# Side-chain substitutions in a minibinder against 16S rRNA aminocarboxypropyltransferase

A protein surface built from both helices and loops poses an awkward chemical problem. Where aromatic and aliphatic side chains lie among polar groups and exposed backbone, a binder has to cover nonpolar surface while compensating any polar group that it takes away from water. The site examined here, on the 16S rRNA aminocarboxypropyltransferase of Nitrososphaerota, was of this mixed kind. All structures and binding outcomes described below were predicted by computer, and none was measured.

The target sequence, which may represent one domain of the enzyme, was: MMNIQVVMMKQDDPRKCSAAKLVKFGLAKSVKKTTSRTLVLDPFSKKTLLKSDKKLASSVTGIDCSWNLATTAFKKTFSGIPRKLPPLLAGNPVNYSKLNKLTTVEALAAAVYILGDSDMATTLLDKFKWGHTFFALNKNILQDYSKAESESDIIEICQEYRLFV

The starting design was a minibinder of 74 residues: MSERKLALEELLAEVVWAKYGERKSVKSEVEKVEKYIDDPELKELLKNFGKGSEEDFQKLADKIAEKIFKKIEQ

This is the structural model for those sequences.
């Protein structure tokens, strides 16, 4: 079981609501710093999250900041192991059907799903009325991503779904 | 989760992914939701699914998502 952490950058950002809600319900821990034992969801990482990464860390950390500030937020290094998510469609009402425009809860749910904890992914998304829509849009591709053993497998999956990587 | 919401989400997924892949028939998905839809514009867009432009796909996706996210999505 992978612990879930969030770094909340205290931005005036609709995505703050999803991270704060997870902390309120005790599903994620708010932290100010990361440690070496966490997978950091970093959209600028060159390495894509794989199921095998679960052995590298005891937690997954999402960085909750606005899109406007994402580049600045990730210029500061976070301790741990940076990974990006493979391409996924947003299910939230603001960005539904847009590629990679995920809320913090969507990013965390996708990560734990890929790492092999589909029950936790469901639990996270169930806190949001729109959360099941994310799973409905990405169910098949998430199942394939969770079986990927390498970056080349991720590329092959994206080609099969006709996504640009 | 309601049967209505699940059926609408299945249709939405097929419509959204058609943008990237082969435009296959959504007839079975439409049949599952048909009794929940009273929007004439949505019905017309669904009849022309495989023939539309990218803008028509987005309009169709928007109208389905509206049914999922609004009060009627109960």
């Amino acid at each position: 079981m992978m612990n879930i952490q969030v770094v909340m950058m205290k931005q005036d950002d609709p995505r703050k609501c999803s991270a704060a809600k997870l902390v309120k319900f005790g599903l994620a821990k708010s932290v100010k710093k990361t440690t070496s034992r966490t997978l950091v969801l970093d959209p600028f990482s060159k390495k894509t999250l794989l199921k095998s990464d679960k052995k590298l860390a005891s937690s997954v950390t999402g960085i909750d900041c606005s899109w406007n500030l994402a580049t600045t937020a990730f210029k500061k290094t976070f301790s741990g192991i940076p990974r990006k998510l493979p391409p996924l469609l947003a299910g939230n009402p603001v960005n539904y059907s847009k590629l990679n425009k995920l809320t913090t809860v969507e990013a965390l749910a996708a990560a734990v799903y890929i790492l092999g904890d589909s029950d936790m992914a469901t639990t996270l998304l169930d806190k949001f009325k729109w959360g099941h829509t994310f799973f409905a849009l990405n169910k098949n591709i998430l199942q394939d991503y969770s079986k990927a053993e390498s970056e080349s497998d991720i590329i092959e999956i994206c080609q099969e779904y006709r996504l640009f990587v | 989760m309601s049967e209505r919401k699940l059926a609408l989400e299945e249709l939405l997924a097929e419509v959204v992914w058609a943008k990237y892949g082969e435009r296959k028939s959504v007839k079975s998905e439409v049949e599952k939701v048909e009794k929940y839809i009273d929007d004439p514009e949505l019905k017309e867009l669904l009849k022309n699914f495989g023939k539309g432009s990218e803008e028509d796909f987005q309009k169709l996706a928007d109208k389905i998502a509206e049914k999922i996210f609004k009060k009627i999505e109960q």

In the starting model, the binder faced the target with helices 1 and 4. Helix 1 ran from target residues K129, H132 and T133, past L137, to Y161, R162 and L163, with binder W17 lying against target L89, I141, Y161 and L163. Helix 4 met the target loop bearing P93 and Y96. In each round, a script made one mutation in the best design so far, called the parent, and the variant was compared with it. All mutations were in the binder.

## Round 1: L12Q

L12Q placed an amide on helix 1, where the leucine had rested against target L137. The variant was predicted to bind far worse and was discarded. It could not be placed on the target with confidence, so its contacts were unknown. Glutamine probably made a poor partner for L137, whose hydrocarbon side chain cannot replace the hydrogen bonds that an amide makes with water.

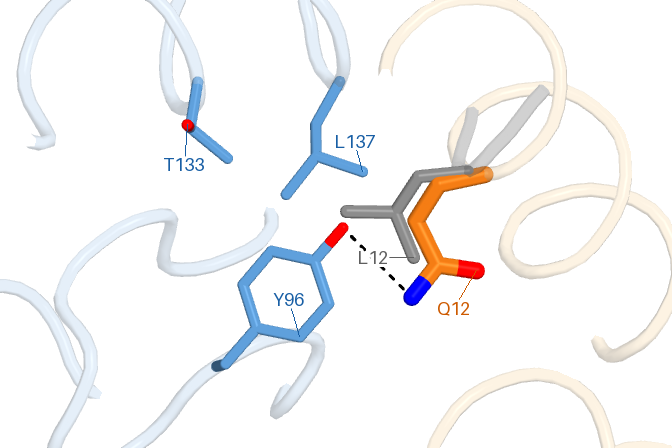
L12Q is shown near target Y96, T133 and L137, with the old side chain in gray, the new one in orange and the target's residues in blue. Throughout, dashed lines are the polar contacts of just the one model drawn; the description keeps to bonds found in a majority of the models.

## Round 2: E14A

E14A shortened a glutamate on helix 1 that had no stable contact with the target. The mutation was expected to help, and the variant became the parent. A14 did not engage the target either, but the contacts of helix 4 shifted. Binder E66 met target Y96 in place of D62 and A65, and binder F69 exchanged target W130 for G91. Alanine favors helices and may have steadied the fold, although the contacts did not explain the gain directly.

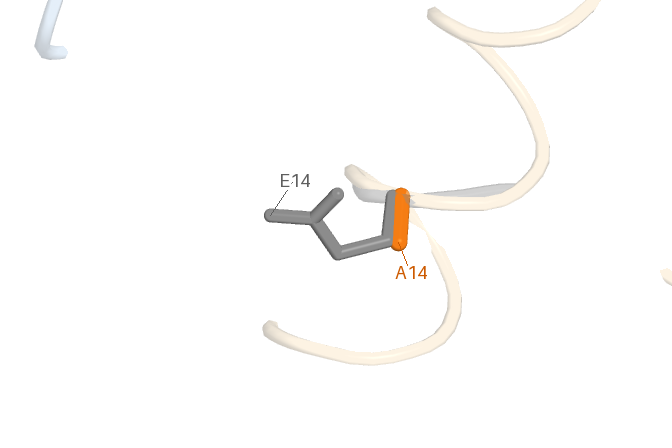
E14A is shown with no target residue close enough to be drawn.

## Round 3: F69M

F69M replaced a ring on helix 4 that lay against target G91, P93, Y96 and T133. Binding was predicted to be worse, and the phenylalanine stayed. Methionine kept only the contact with Y96. Although it is also nonpolar, its narrow, flexible chain probably could not span the surface that a flat ring had covered.

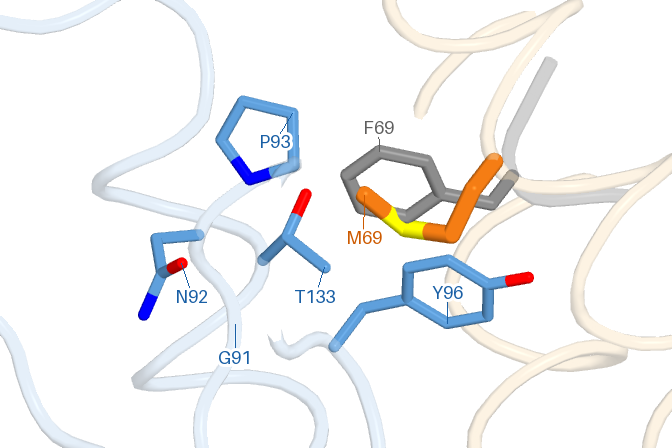
F69M is shown with target G91, N92, P93, Y96 and T133.

## Round 4: Y20I

Binder Y20, on helix 1, contacted target L89 and L163 before Y20I exchanged it for a branched aliphatic residue. This was predicted to be severely damaging and was not kept. Isoleucine still reached both leucines and added target R162, while binder E10 gained a salt bridge to target K139 and the backbone of binder G21 a hydrogen bond to R162. However, binder E9 lost its hydrogen bonds to target T133 and its contact with A136. The shorter, branched side chain may have changed how the whole helix was seated, at a cost that the new contacts did not repay.

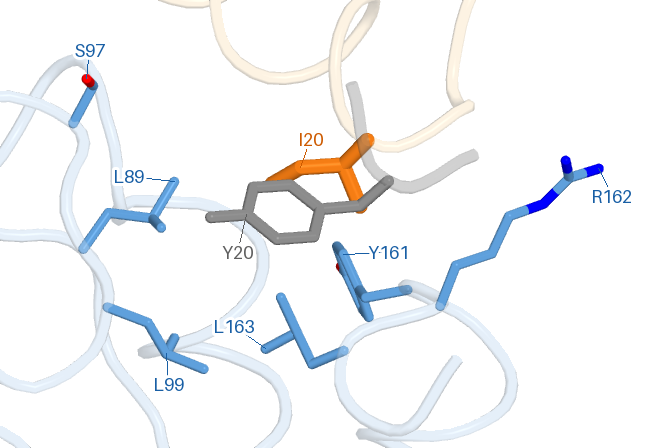
Y20I is shown among target L89, S97, L99, Y161, R162 and L163.

## Round 5: F69Q

F69Q put a polar side chain in place of the ring that covered target G91, P93, Y96 and T133. The prediction was for much worse binding, so the parent was retained. No reliable bound arrangement emerged. Glutamine lacks both the flat face and the hydrophobicity of phenylalanine, and it plausibly left helix 4 with little hold on the target loop.

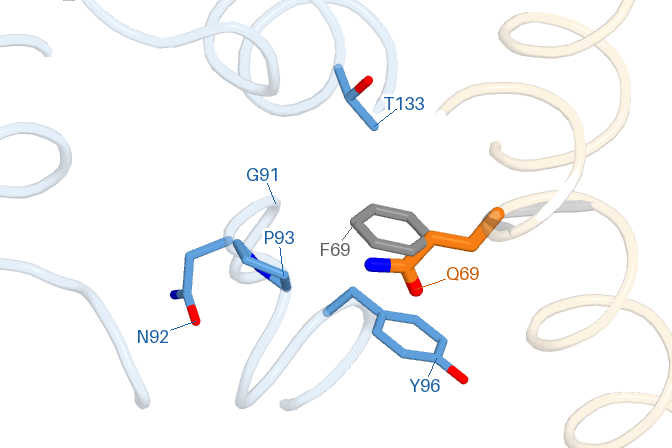
F69Q, laid onto the parent's pose, is shown with target G91, N92, P93, Y96 and T133.

## Round 6: E9K

E9K reversed a charge on helix 1. The glutamate had formed hydrogen bonds with target H132 and T133, including the T133 backbone, and had also lain against H132 and A136. The mutation was expected to hurt greatly and was rejected. The position of the binder became uncertain, which left no contacts to inspect. A positive charge may have been hard to accommodate so close to the target helix, particularly with target K129 nearby.

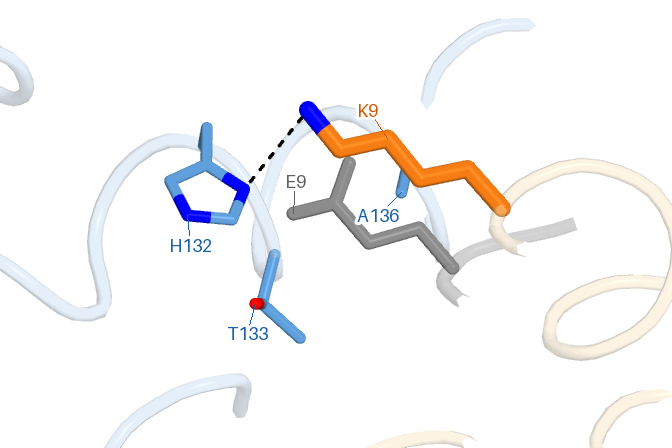
E9K is shown beside target H132, T133 and A136.

## Round 7: L6D

L6D introduced a carboxylate on helix 1, where the leucine only grazed target H132. The variant was predicted to bind worse and was set aside. Aspartate made no persistent contact with the target. So slight a lost contact offered little explanation, and the low helix propensity of aspartate may have contributed.

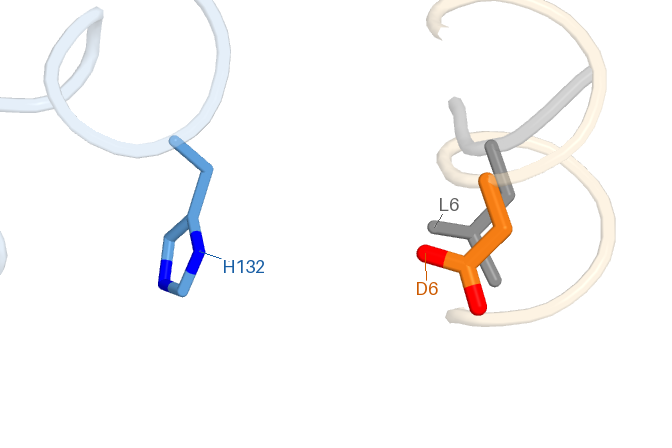
L6D is shown next to target H132.

## Round 8: E73M

Binder E73, near the end of helix 4, engaged the target through a hydrogen bond from its backbone to K129. Its replacement in E73M was predicted to be advantageous and was carried forward with E14A. Methionine preserved the backbone bond and also settled against target K129 and W130. Its flexible, nonpolar chain probably suited the indole ring and the aliphatic stem of the lysine, which the glutamate had left unused.

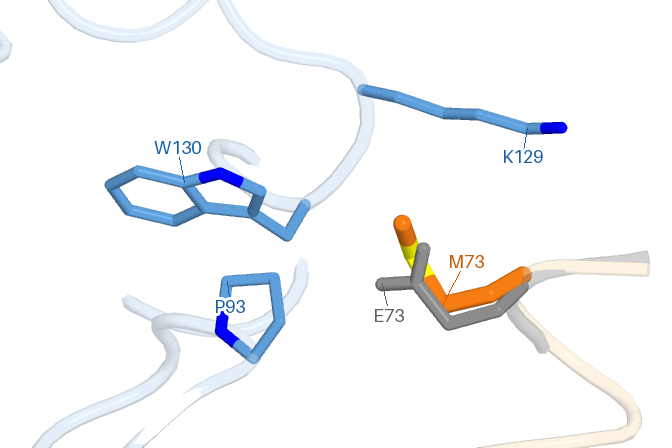
E73M is shown with target P93, K129 and W130.

## Round 9: L12F

L12F enlarged the leucine that rested on target L137 to an aromatic residue. Better binding was predicted, and the new parent was E14A/E73M/L12F. The ring retained L137 and extended to target Y96 and T133. Binder A13 also gained target A136, and the G21 backbone bonded to target R162, while binder E9 lost A136 and binder W17 lost I141. Together with L12Q, this suggested a hydrophobic space with room for a ring to bridge the target's helix and loop.

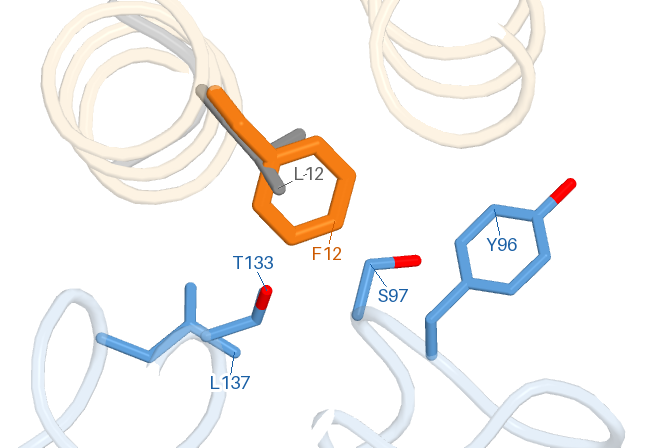
L12F is shown among target Y96, S97, T133 and L137.

## Round 10: G21A

G21A added a methyl group in the loop after helix 1, where the glycine backbone formed a hydrogen bond to target R162. The mutation was predicted to be tolerated without clear benefit, and the parent was unchanged. Alanine lay against R162 in place of that bond. Elsewhere, binder E9, V16 and W17 gained contacts while A13, F69 and Q74 lost some, and these exchanges may simply have balanced.

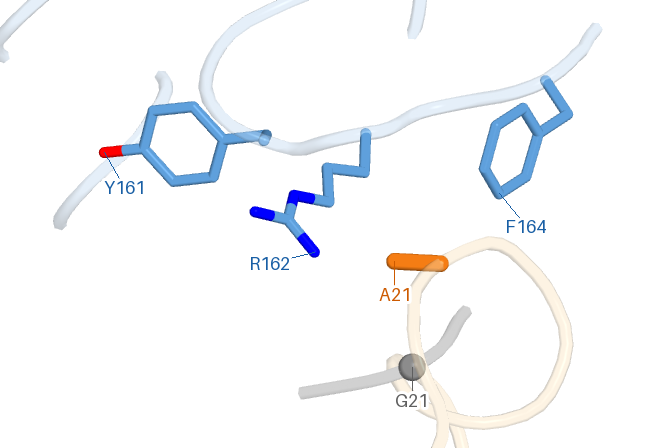
G21A is shown near target Y161, R162 and F164.

## Round 11: K71L

K71L removed a charge from a position on helix 4 that had no lasting contact with the target. Predicted binding was about the same, and the mutation was not adopted. Leucine likewise stayed out of the interface, so the added hydrophobic surface presumably had nothing on the target to cover.

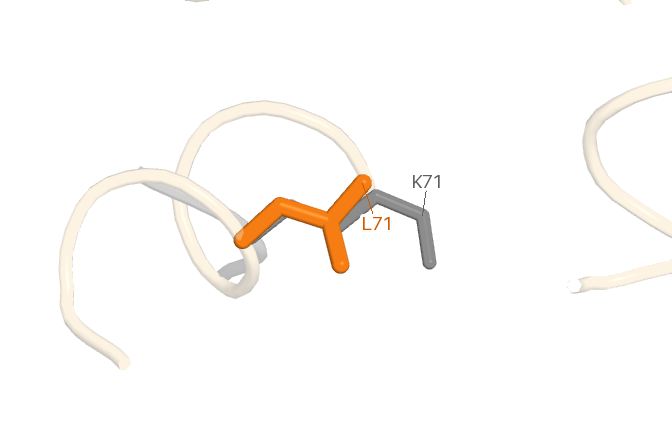
K71L is shown with no target residue near enough to appear.

## Round 12: F69Q

F69Q was made again, now in the parent carrying E14A/E73M/L12F, where the ring still touched target G91, P93, Y96 and T133. It was expected to hurt, though less severely than before, and was again discarded. This time a bound arrangement was obtained, in which glutamine kept P93 and Y96 but lost G91 and T133. The contacts added by F12 and M73 may have held the binder in place despite the missing ring.

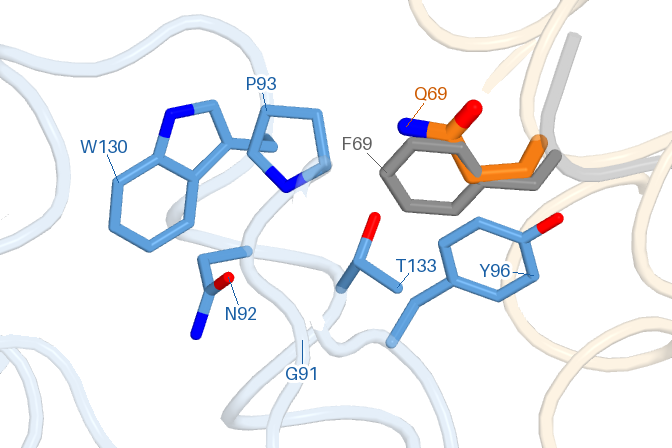
F69Q is shown with target G91, N92, P93, Y96, W130 and T133.

## Round 13: E9L

E9L substituted a hydrocarbon side chain for the glutamate that lay against target H132 and T133 and formed hydrogen bonds to both. The variant was predicted to bind better, making E14A/E73M/L12F/E9L the parent. Leucine gave up the hydrogen bonds but covered H132, T133 and A136. Binder E22 came against target R162, while the backbone bonds of binder G21 and Q74 and the contact between binder F69 and target G91 were lost.

The glutamate's hydrogen bonds may have done little more than repay the cost of taking its charge out of water. Leucine could cover this surface without that cost, whereas the lysine of E9K would have incurred it, probably without suitable partners.

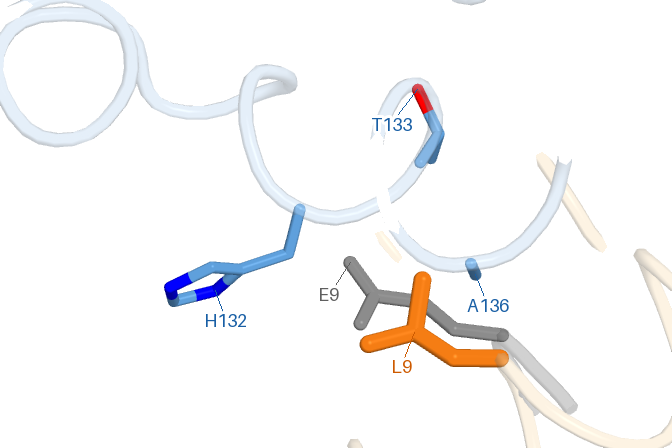
E9L is shown against target H132, T133 and A136.

## Round 14: F69Y

F69Y added a hydroxyl to the ring that now contacted target P93, Y96 and T133. The change was predicted to be damaging and was not retained. Tyrosine kept all of those contacts and gained a hydrogen bond to the backbone of target G91, so the contacts alone did not explain the result. Partly burying the hydroxyl may have cost more than its bond returned.

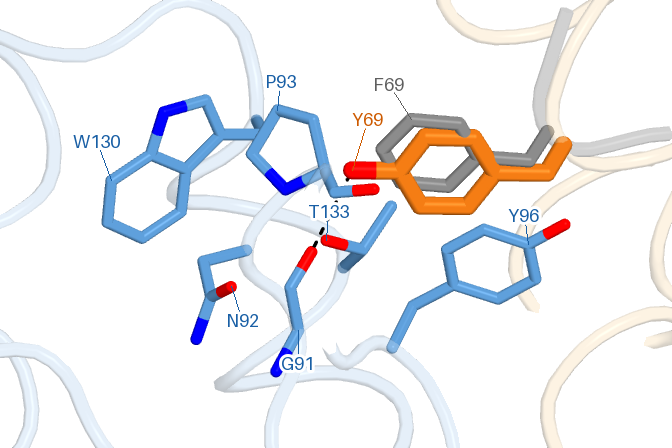
F69Y is shown with target G91, N92, P93, Y96, W130 and T133.

## Round 15: A13V

A13V enlarged a small residue on helix 1 that sat against target A136 and L137. Far worse binding was predicted, and the alanine was kept. Valine touched the same residues, but binder E22 lost its contact and salt bridge with target R162. The two helices probably approached too closely here for a branched side chain, and valine is also less favorable than alanine within a helix.

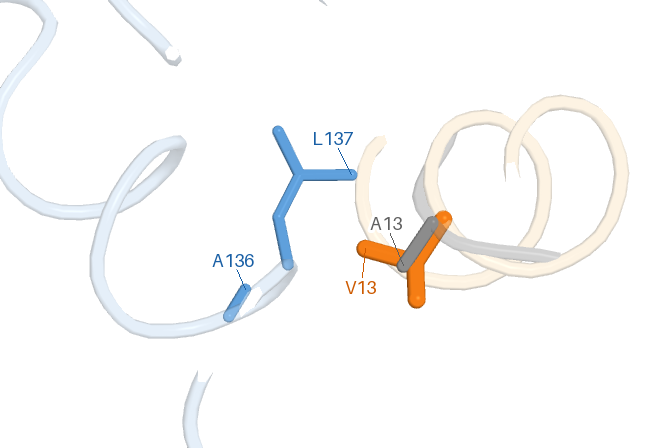
A13V is shown facing target A136 and L137.

## Round 16: A65I

Binder A65, on helix 4, made only marginal contact with target Y96, and A65I gave it a bulkier nonpolar side chain. The mutation was expected to hurt considerably and was dropped. Isoleucine did make fuller contact with Y96, which left the loss without an evident cause in the contacts. It may have crowded the tyrosine or strained the binder's own packing.

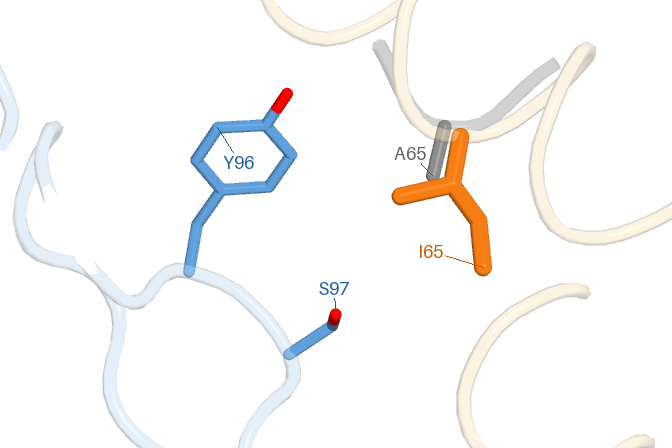
A65I is shown beside target Y96 and S97.

## Round 17: K5Q

K5Q neutralized a lysine on helix 1 that lightly brushed target K129 and H132. The predicted effect was neutral, and the parent was kept. Glutamine had no consistent contact with the target, which suggested that this peripheral lysine had contributed little in this parent.

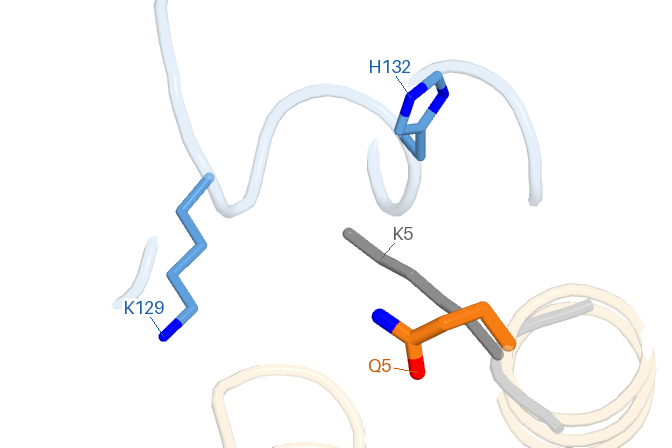
K5Q is shown near target K129 and H132.

## The design carrying E9L/L12F/E14A/E73M

The best design overall carried E9L/L12F/E14A/E73M. It was predicted to bind far better than the starting design, and its interface was modelled with confidence.

Its sequence was: MSERKLALLELFAAVVWAKYGERKSVKSEVEKVEKYIDDPELKELLKNFGKGSEEDFQKLADKIAEKIFKKIMQ

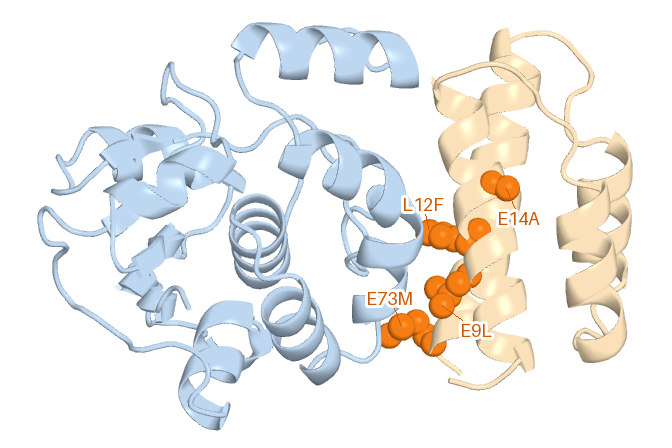
The final complex is shown with the target in pale blue, the binder in pale orange and the side chains that differ from the start as orange spheres.

## What the target asked of a binder

The predictions favored a largely nonpolar face on helix 1, with side chains sized to the available space. Binder position 9 was best served by leucine over target H132, T133 and A136, position 12 by phenylalanine between target Y96 and L137, and position 13 by alanine against target A136 and L137. At position 20, tyrosine was preferred to isoleucine, and in the final model it contacted target L89 and L163 and bonded to the S97 backbone. Binder V16 and W17 continued this face, and E22 formed a salt bridge with target R162, but these residues were never varied.

On helix 4, the predictions favored phenylalanine at position 69, against target P93, Y96 and T133, over methionine, glutamine and tyrosine. They also favored methionine at position 73, against target K129 and W130, and alanine at position 65. Outside the interface, alanine was preferred to glutamate at position 14, while the mutations at positions 5, 21 and 71 made little predicted difference.

The changes to avoid, according to the predictions, were amides at positions 12 and 69, lysine at 9, aspartate at 6, and β-branched residues at 13, 20 and 65. An added hydrogen bond or contact did not ensure better predicted binding. The favored interface mutations extended nonpolar coverage where the target appeared to leave room for it.